# Designing a minibinder for a Planctomycetota acyl carrier protein

The target is an acyl carrier protein from Planctomycetota.

Target sequence: MKNPLVIEQELLEFVSQNADYTGEMDKTVDLIDESILDSLLVTDLALFIESSYGVTLGVGDISPGKMRSVERIAQLVCTKLEKAAKAA

Starting minibinder: SEEEIEEEIEKFKVLYRILLRNVKSEEVRRRAIEAVKAILETDEYEELIEAFEDESIRMVLYFMAEKMRRIRRLVRRLRQ

Backbone model:
């Protein structure tokens, strides 16, 4: 399984490149309060996550608690990868 | 352009797939489908969305509504 810190960095890079945000992006920036996570970013992010890590997203994954920051999104991805590894 | 519209429609479908994946009951699924139909056909869907207790469902539905508004803007521009 890919290193969680590498996953977090990849997600940070993706959000940094694809978000309409001029401040300094770090893993703790509140994507919801800053209005960074919108319909454009959330869709592209979901597709990136599914294609890059081979996981599937359901409605429970798209919540303020799980999507609030890059740090939280990385935790979501790692949890799904751990579950996928156990089911195999 | 027509390509932009097609891309946004495919992305709307991505959100719809996510919305319905792992929904816990047939009643919630039926109401979610009803809310999506309202998004597609009207501008009057907020009450349907706010009736959901599940914060995740509301969040995805609001993203879908926002994307449908974008699709409508793109269609209007194409017609000009």
């Amino acid at each position: 399984m890919k290193n969680p810190l590498v996953i977090e960095q990849e997600l940070l890079e993706f959000v940094s490149q694809n978000a309409d945000y001029t401040g300094e992006m770090d893993k703790t920036v509140d994507l919801i309060d800053e209005s960074i996570l919108d319909s454009l970013l959330v869709t592209d992010l979901a597709l990136f996550i599914e294609s890059s890590y081979g996981v599937t997203l359901g409605v429970g994954d798209i919540s303020p608690g799980k999507m609030r920051s890059v740090e939280r999104i990385a935790q979501l991805v790692c949890t799904k990868l751990e579950k996928a590894a156990k089911a195999a | 352009s027509e390509e932009e519209i097609e891309e946004e429609i495919e992305k709307f479908k991505v959100l719809y797939r996510i919305l319905l994946r792992n929904v816990k009951s047939e009643e919630v699924r039926r109401r979610a489908i009803e809310a999506v139909k309202a998004i597609l056909e009207t501008d009057e869907y907020e009450e349907l969305i706010e009736a959901f207790e599940d914060e995740s469902i509301r969040m995805v539905l609001y993203f879908m509504a926002e994307k449908m508004r974008r699709i409508r803007r793109l269609v209007r521009r194409l017609r000009q």

Every structure and outcome here comes from prediction, and nothing has been measured experimentally.

## Helix 4 and the target's I62–P64 stretch

The first candidate combines N22Y, A35V and M59F, and the calculation strongly disfavors it. Originally, the binder's M59 rests on target I62, S63 and P64, while N22 grazes target G58 and A35 makes no lasting contact. The mutant cannot be placed reliably, leaving no clue to which mutation is responsible.

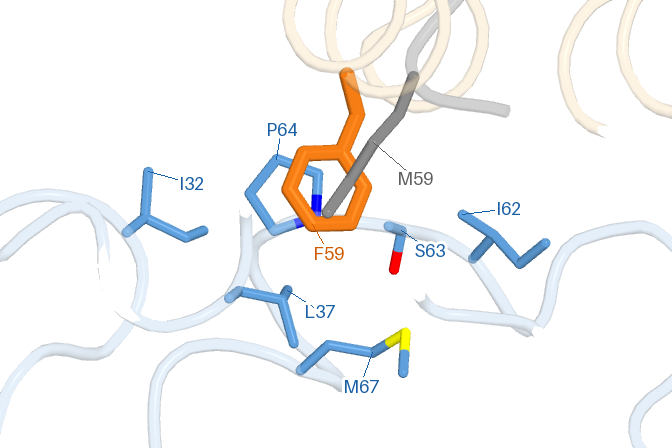
M59F near target I62, S63 and P64, with the old side chain in gray, the new one in orange and target residues in blue. Dashes in these pictures mark polar contacts in a single prediction; the text counts only contacts that most of the models share.

Next come M59F, V60I and R73E, expected to make a weaker binder than the starting design, still the incumbent. F59 keeps methionine's partners and adds target I32, L37 and M67. I60 touches target V59 as well as I62, and position 73 stays out of contact. These broader contacts do not explain the setback.

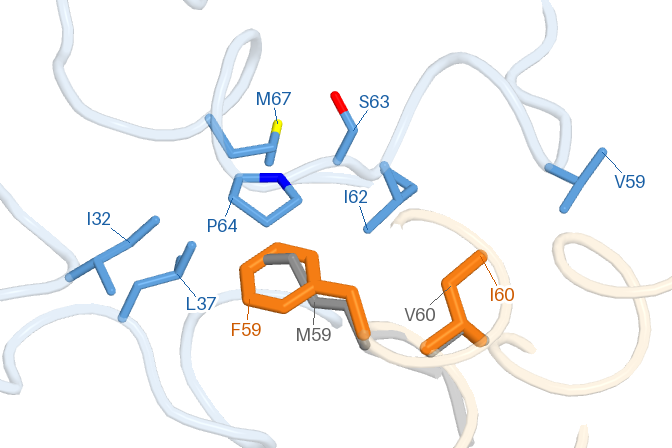
M59F and V60I with target I32, L37, V59, I62, P64 and M67.

## Polar contacts at the target's E50 and S39

R17Y, in helix 1, is disfavored by the calculation. Arginine forms a salt bridge with target E50, whereas tyrosine finds no steady partner. Losing the charge pair is a plausible cause.

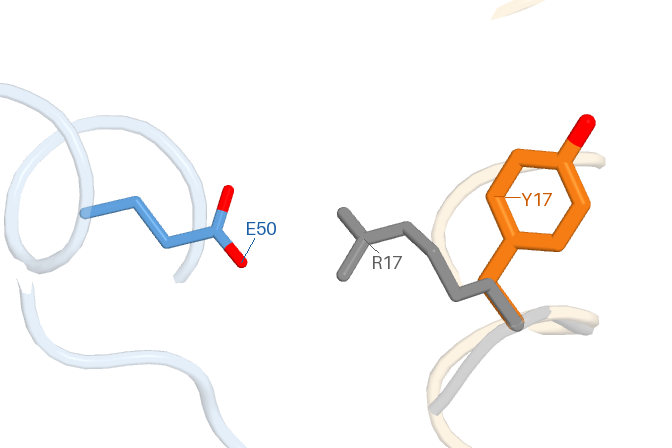
R17Y beside target E50.

K67Q is expected to give a stronger binder, and it becomes the incumbent. The helix 4 lysine lies against target S39 and T43 without an acidic partner. Glutamine gives up T43 but hydrogen-bonds to S39, while the binder's S56 loses touch with target S63. The new bond may help, as may removing an unpaired charge from the interface.

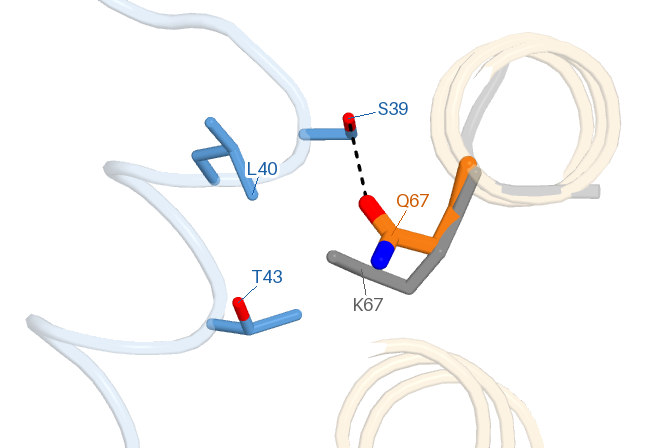
K67Q among target S39, L40 and T43.

## Where helices 1 and 4 meet the target

With V60F, the design is expected to be a much weaker binder. Valine sits against target I62, but with phenylalanine no dependable complex emerges. The ring is probably too big for the space.

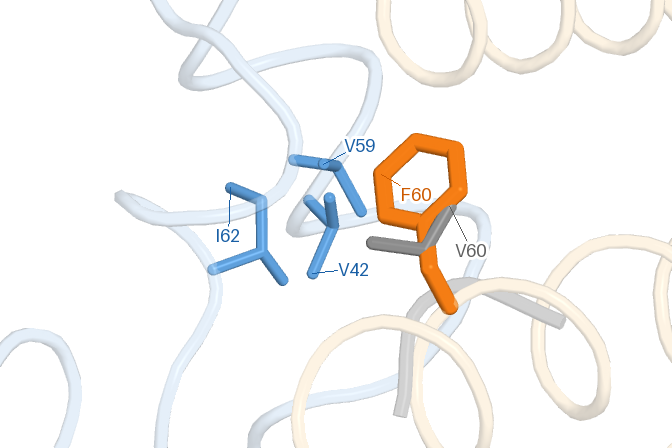
V60F near target V42, V59 and I62.

The calculation disfavors the combination of K11Y, L19T and R21E. Y11 keeps lysine's contacts with target L40 and T43, but trades a salt bridge to D44 for a hydrogen bond. T19 settles against target V59, which leucine only brushed. E21 loses arginine's hold on target T56 and G58, and the backbone hydrogen bond from the binder's I18 to target V59 disappears. Making the binder less positive may be costly against this acidic target, though the mutations cannot be separated.

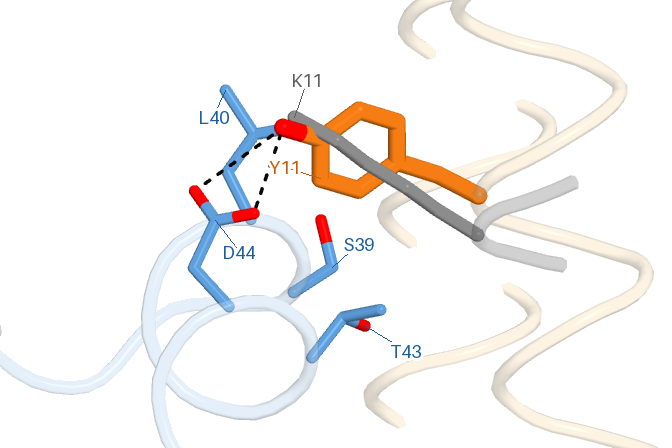
K11Y with target L40, T43 and D44.

R17W, E55Y and S56T together are strongly disfavored. In the incumbent, R17 no longer has a steady partner, E55 leans on target P64, and S56 touches target V59 while hydrogen-bonding to the backbone of I62. The mutant has no trustworthy docking position. Crowding at 55 and 56 is one possible reason.

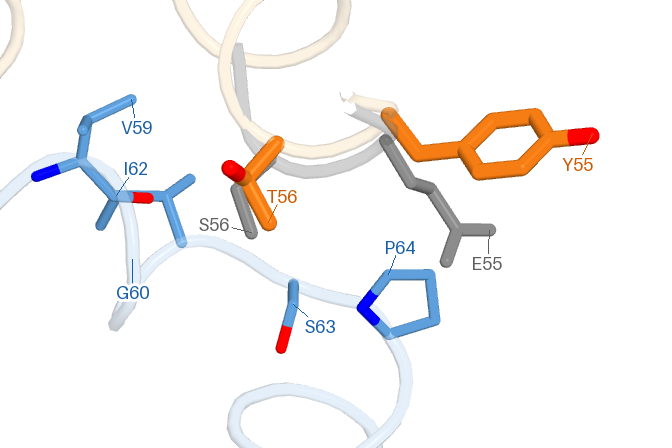
S56T and E55Y near target V59, I62, S63 and P64.

A much weaker binder is also expected from V14Y, E55K and E66Y. Y14 extends valine's contact with target L47 to A46 and E50, hydrogen-bonding to the latter. However, K55 lets go of target P64, and Y66 still touches target S39 but loses glutamate's hydrogen bond to its backbone. Those losses may outweigh both the new contacts and the removal of a negative charge near target D38.

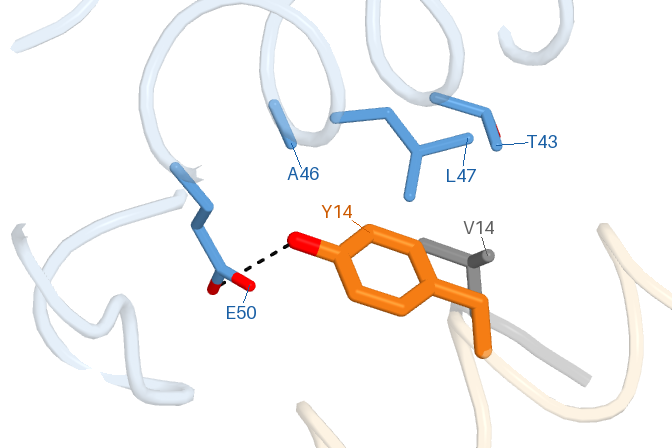
V14Y beside target A46, L47 and E50.

The candidate carrying E8I, V14L and L19M is heavily disfavored. Positions 8 and 19 still only skim target L40 and V59, respectively, while L14 touches T43 in addition to L47. In helix 4, F63 loses target I62, and Q67 moves its hydrogen bond from the side chain of target S39 to its backbone. Extra bulk at 14 might shift the binder, but these modest changes hardly explain so large a drop.

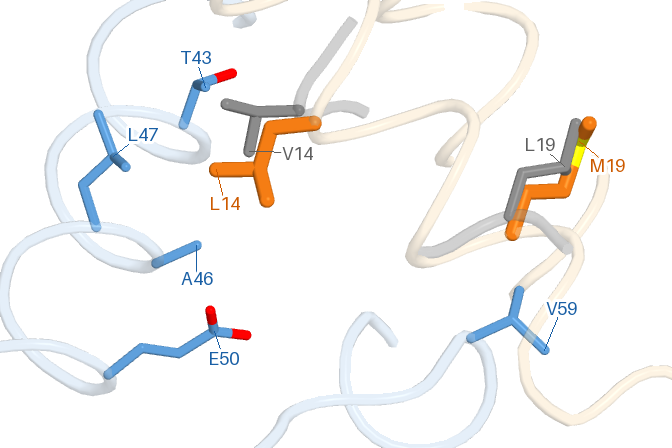
V14L and L19M with target T43, L47 and V59.

A32L, Q67L and R70K yield what is expected to be a weaker binder. Position 32 stays off the interface. L67 touches target S39 but cannot make glutamine's hydrogen bond, and the shorter K70 hardly reaches target L40, where arginine rested. Elsewhere, the binder's I18, R21 and S56 gain contacts with target I62, E50 and S63, respectively, while S56 and F63 lose theirs with I62. The cost may lie in that rearrangement or in the looser hold around S39 and L40.

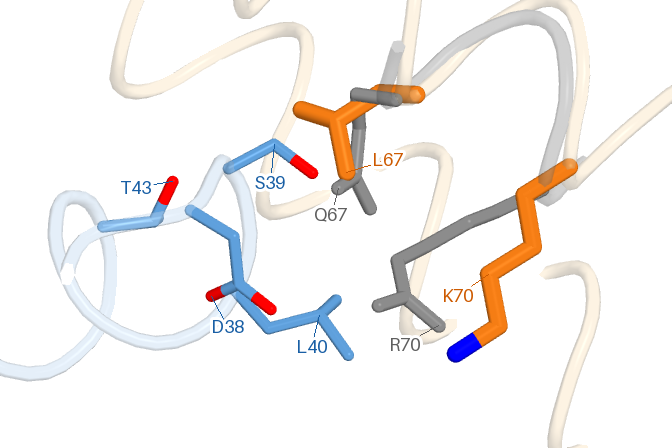
Q67L and R70K near target D38, S39 and L40.

## The surface around the target's T56–I62 segment

The calculation strongly disfavors L19I, R21D and V60F. Beforehand, L19 brushes target V59, R21 lies along T56 and G58, and V60 meets I62. Afterward, the binding arrangement is uncertain. V60F did this alone, so the result says little about its companions.

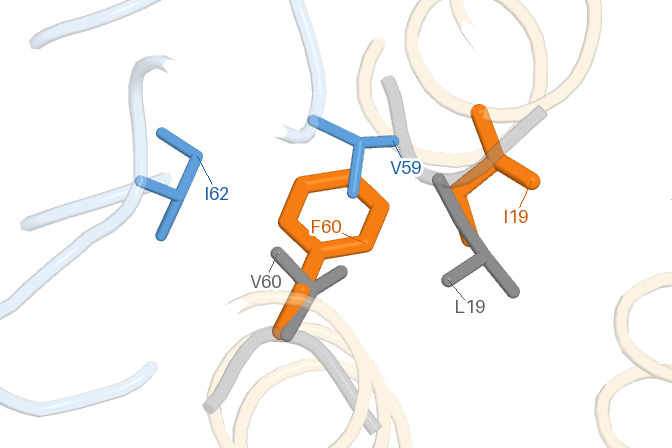
V60F and L19I near target V59 and I62.

L19V, R21D and R70W are expected to make a far weaker binder, again without a reliable complex. The mutations replace the arginines that contact target T56, G58 and L40, and shorten the leucine near V59. Every candidate with an acid at binder position 21 has fared poorly, which suggests that arginine's reach or charge matters, although it never changes alone.

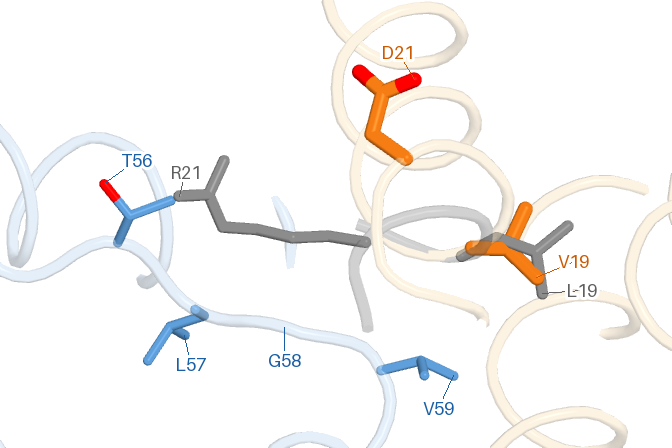
R21D and L19V beside target T56, L57, G58 and V59.

N22L, V60W and E66K are strongly disfavored as a set. The incumbent has N22 near target G58, V60 against I62 and E66 bonded to the backbone of S39, but the mutant's position is unresolved. Lysine might seem a better neighbor for target D38, yet any benefit could be hidden by tryptophan, which is larger still than the phenylalanine tried at 60.

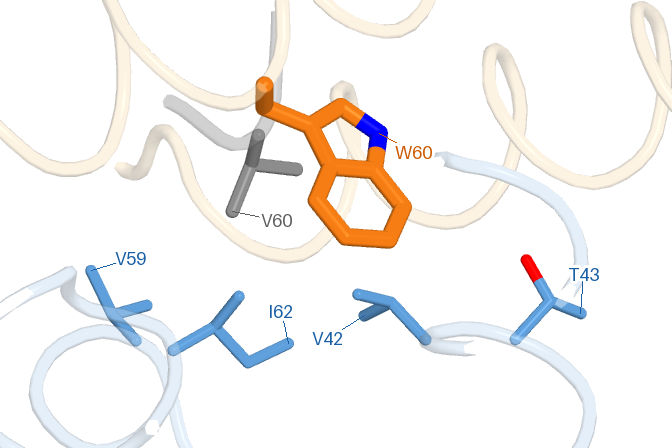
V60W near target V42, T43, V59 and I62.

On its own, S56K is expected to produce a much weaker binder. Serine fits against target V59 and hydrogen-bonds to the backbone of I62, whereas the lysine variant has no convincing fit. This close approach probably needs a small side chain, consistent with the earlier candidate containing threonine here.

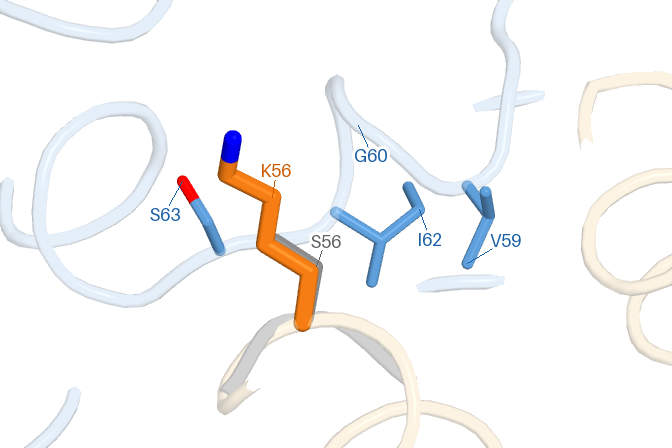
S56K beside target V59, G60, I62 and S63.

For E8Q, N22Y and E55D, the calculation is strongly unfavorable. Q8 remains at the fringe of target L40. Where asparagine grazed target G58, Y22 lies against L57 and G58 and hydrogen-bonds to the backbone of T56. The shorter D55 nearly loses target P64. That loss may contribute, but the contacts do not account for the size of the decline.

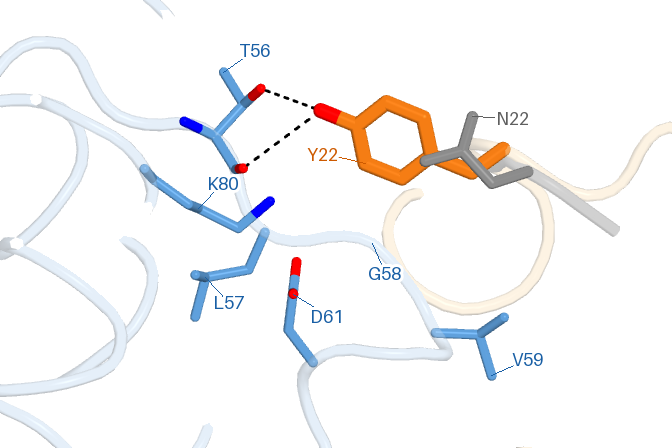
N22Y with target T56, L57 and G58.

## The target's S39–T43 helix and neighboring hydrophobic patch

L15S is expected to leave a far weaker binder. Leucine rests on target T43, and with serine the complex cannot be modelled with confidence. A small polar side chain probably removes hydrophobic support for the interface, and perhaps for the binder's own fold.

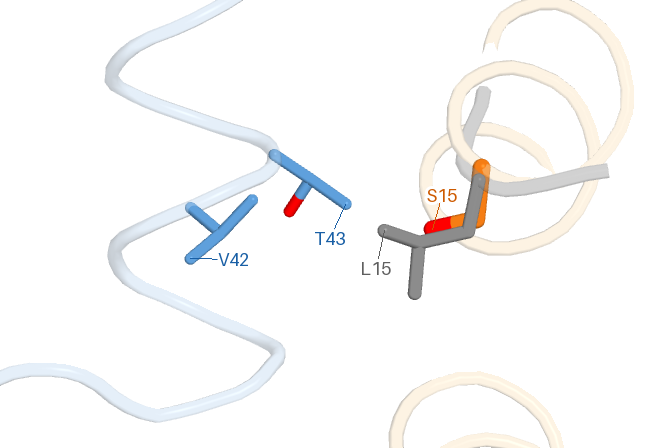
L15S near target V42 and T43.

The combination of E8H, M59F and Q67L is favored by the calculation and becomes the incumbent. H8 settles against target L40, which glutamate only grazed. F59 adds target I32 and M67 to methionine's partners, plausibly because its ring covers more hydrophobic surface. L67 stays on target S39 without the hydrogen bond, and the binder's S56 and F63 lose their interactions with target I62. Both M59F and Q67L appeared in disfavored candidates, so the surrounding mutations seem to matter, and none can take sole credit here.

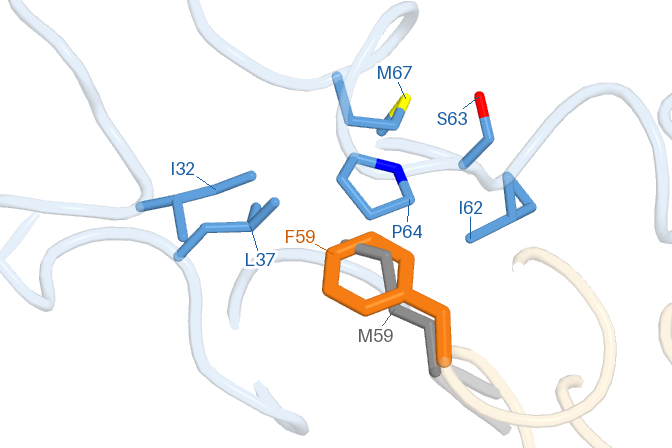
M59F among target I32, I62, S63, P64 and M67.

## What this target wants from a binder

The best design overall carries E8H, M59F and K67L, the last reached by way of glutamine. It has a confidently predicted interface and is expected to be a much stronger binder than the starting design.

Final sequence: SEEEIEEHIEKFKVLYRILLRNVKSEEVRRRAIEAVKAILETDEYEELIEAFEDESIRFVLYFMAELMRRIRRLVRRLRQ

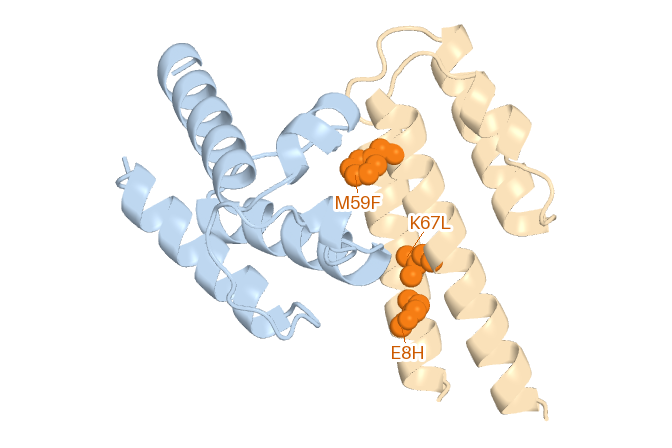
The final complex, with the target in pale blue, the binder in pale orange and side chains that differ from the start as orange spheres.

In helix 4, the predictions favor a small serine at 56 and a compact valine at 60, close to target V59. Aromatic rings fit on either side, with F59 over target I32, P64 and M67, and F63 over L37 through V42. The best design also keeps E55 against target P64. Around target S39, it uses hydrogen-bonding E66, an uncharged residue at 67, and R70, which now forms a salt bridge with target D38.

Along helix 1, the favored arrangement places H8 on target L40, positive K11 opposite D44, and hydrophobic V14 and L15 by T43. I18 and the loop's R21 make backbone hydrogen bonds to target V59.

Single mutations argue against phenylalanine at binder position 60, lysine at 56, serine at 15 and tyrosine at 17. Combinations give more tentative warnings against acids at 21, larger residues at 14, and replacing E55 or R70. Added contacts alone are a poor guide, since several candidates gain them and are still predicted to bind more weakly.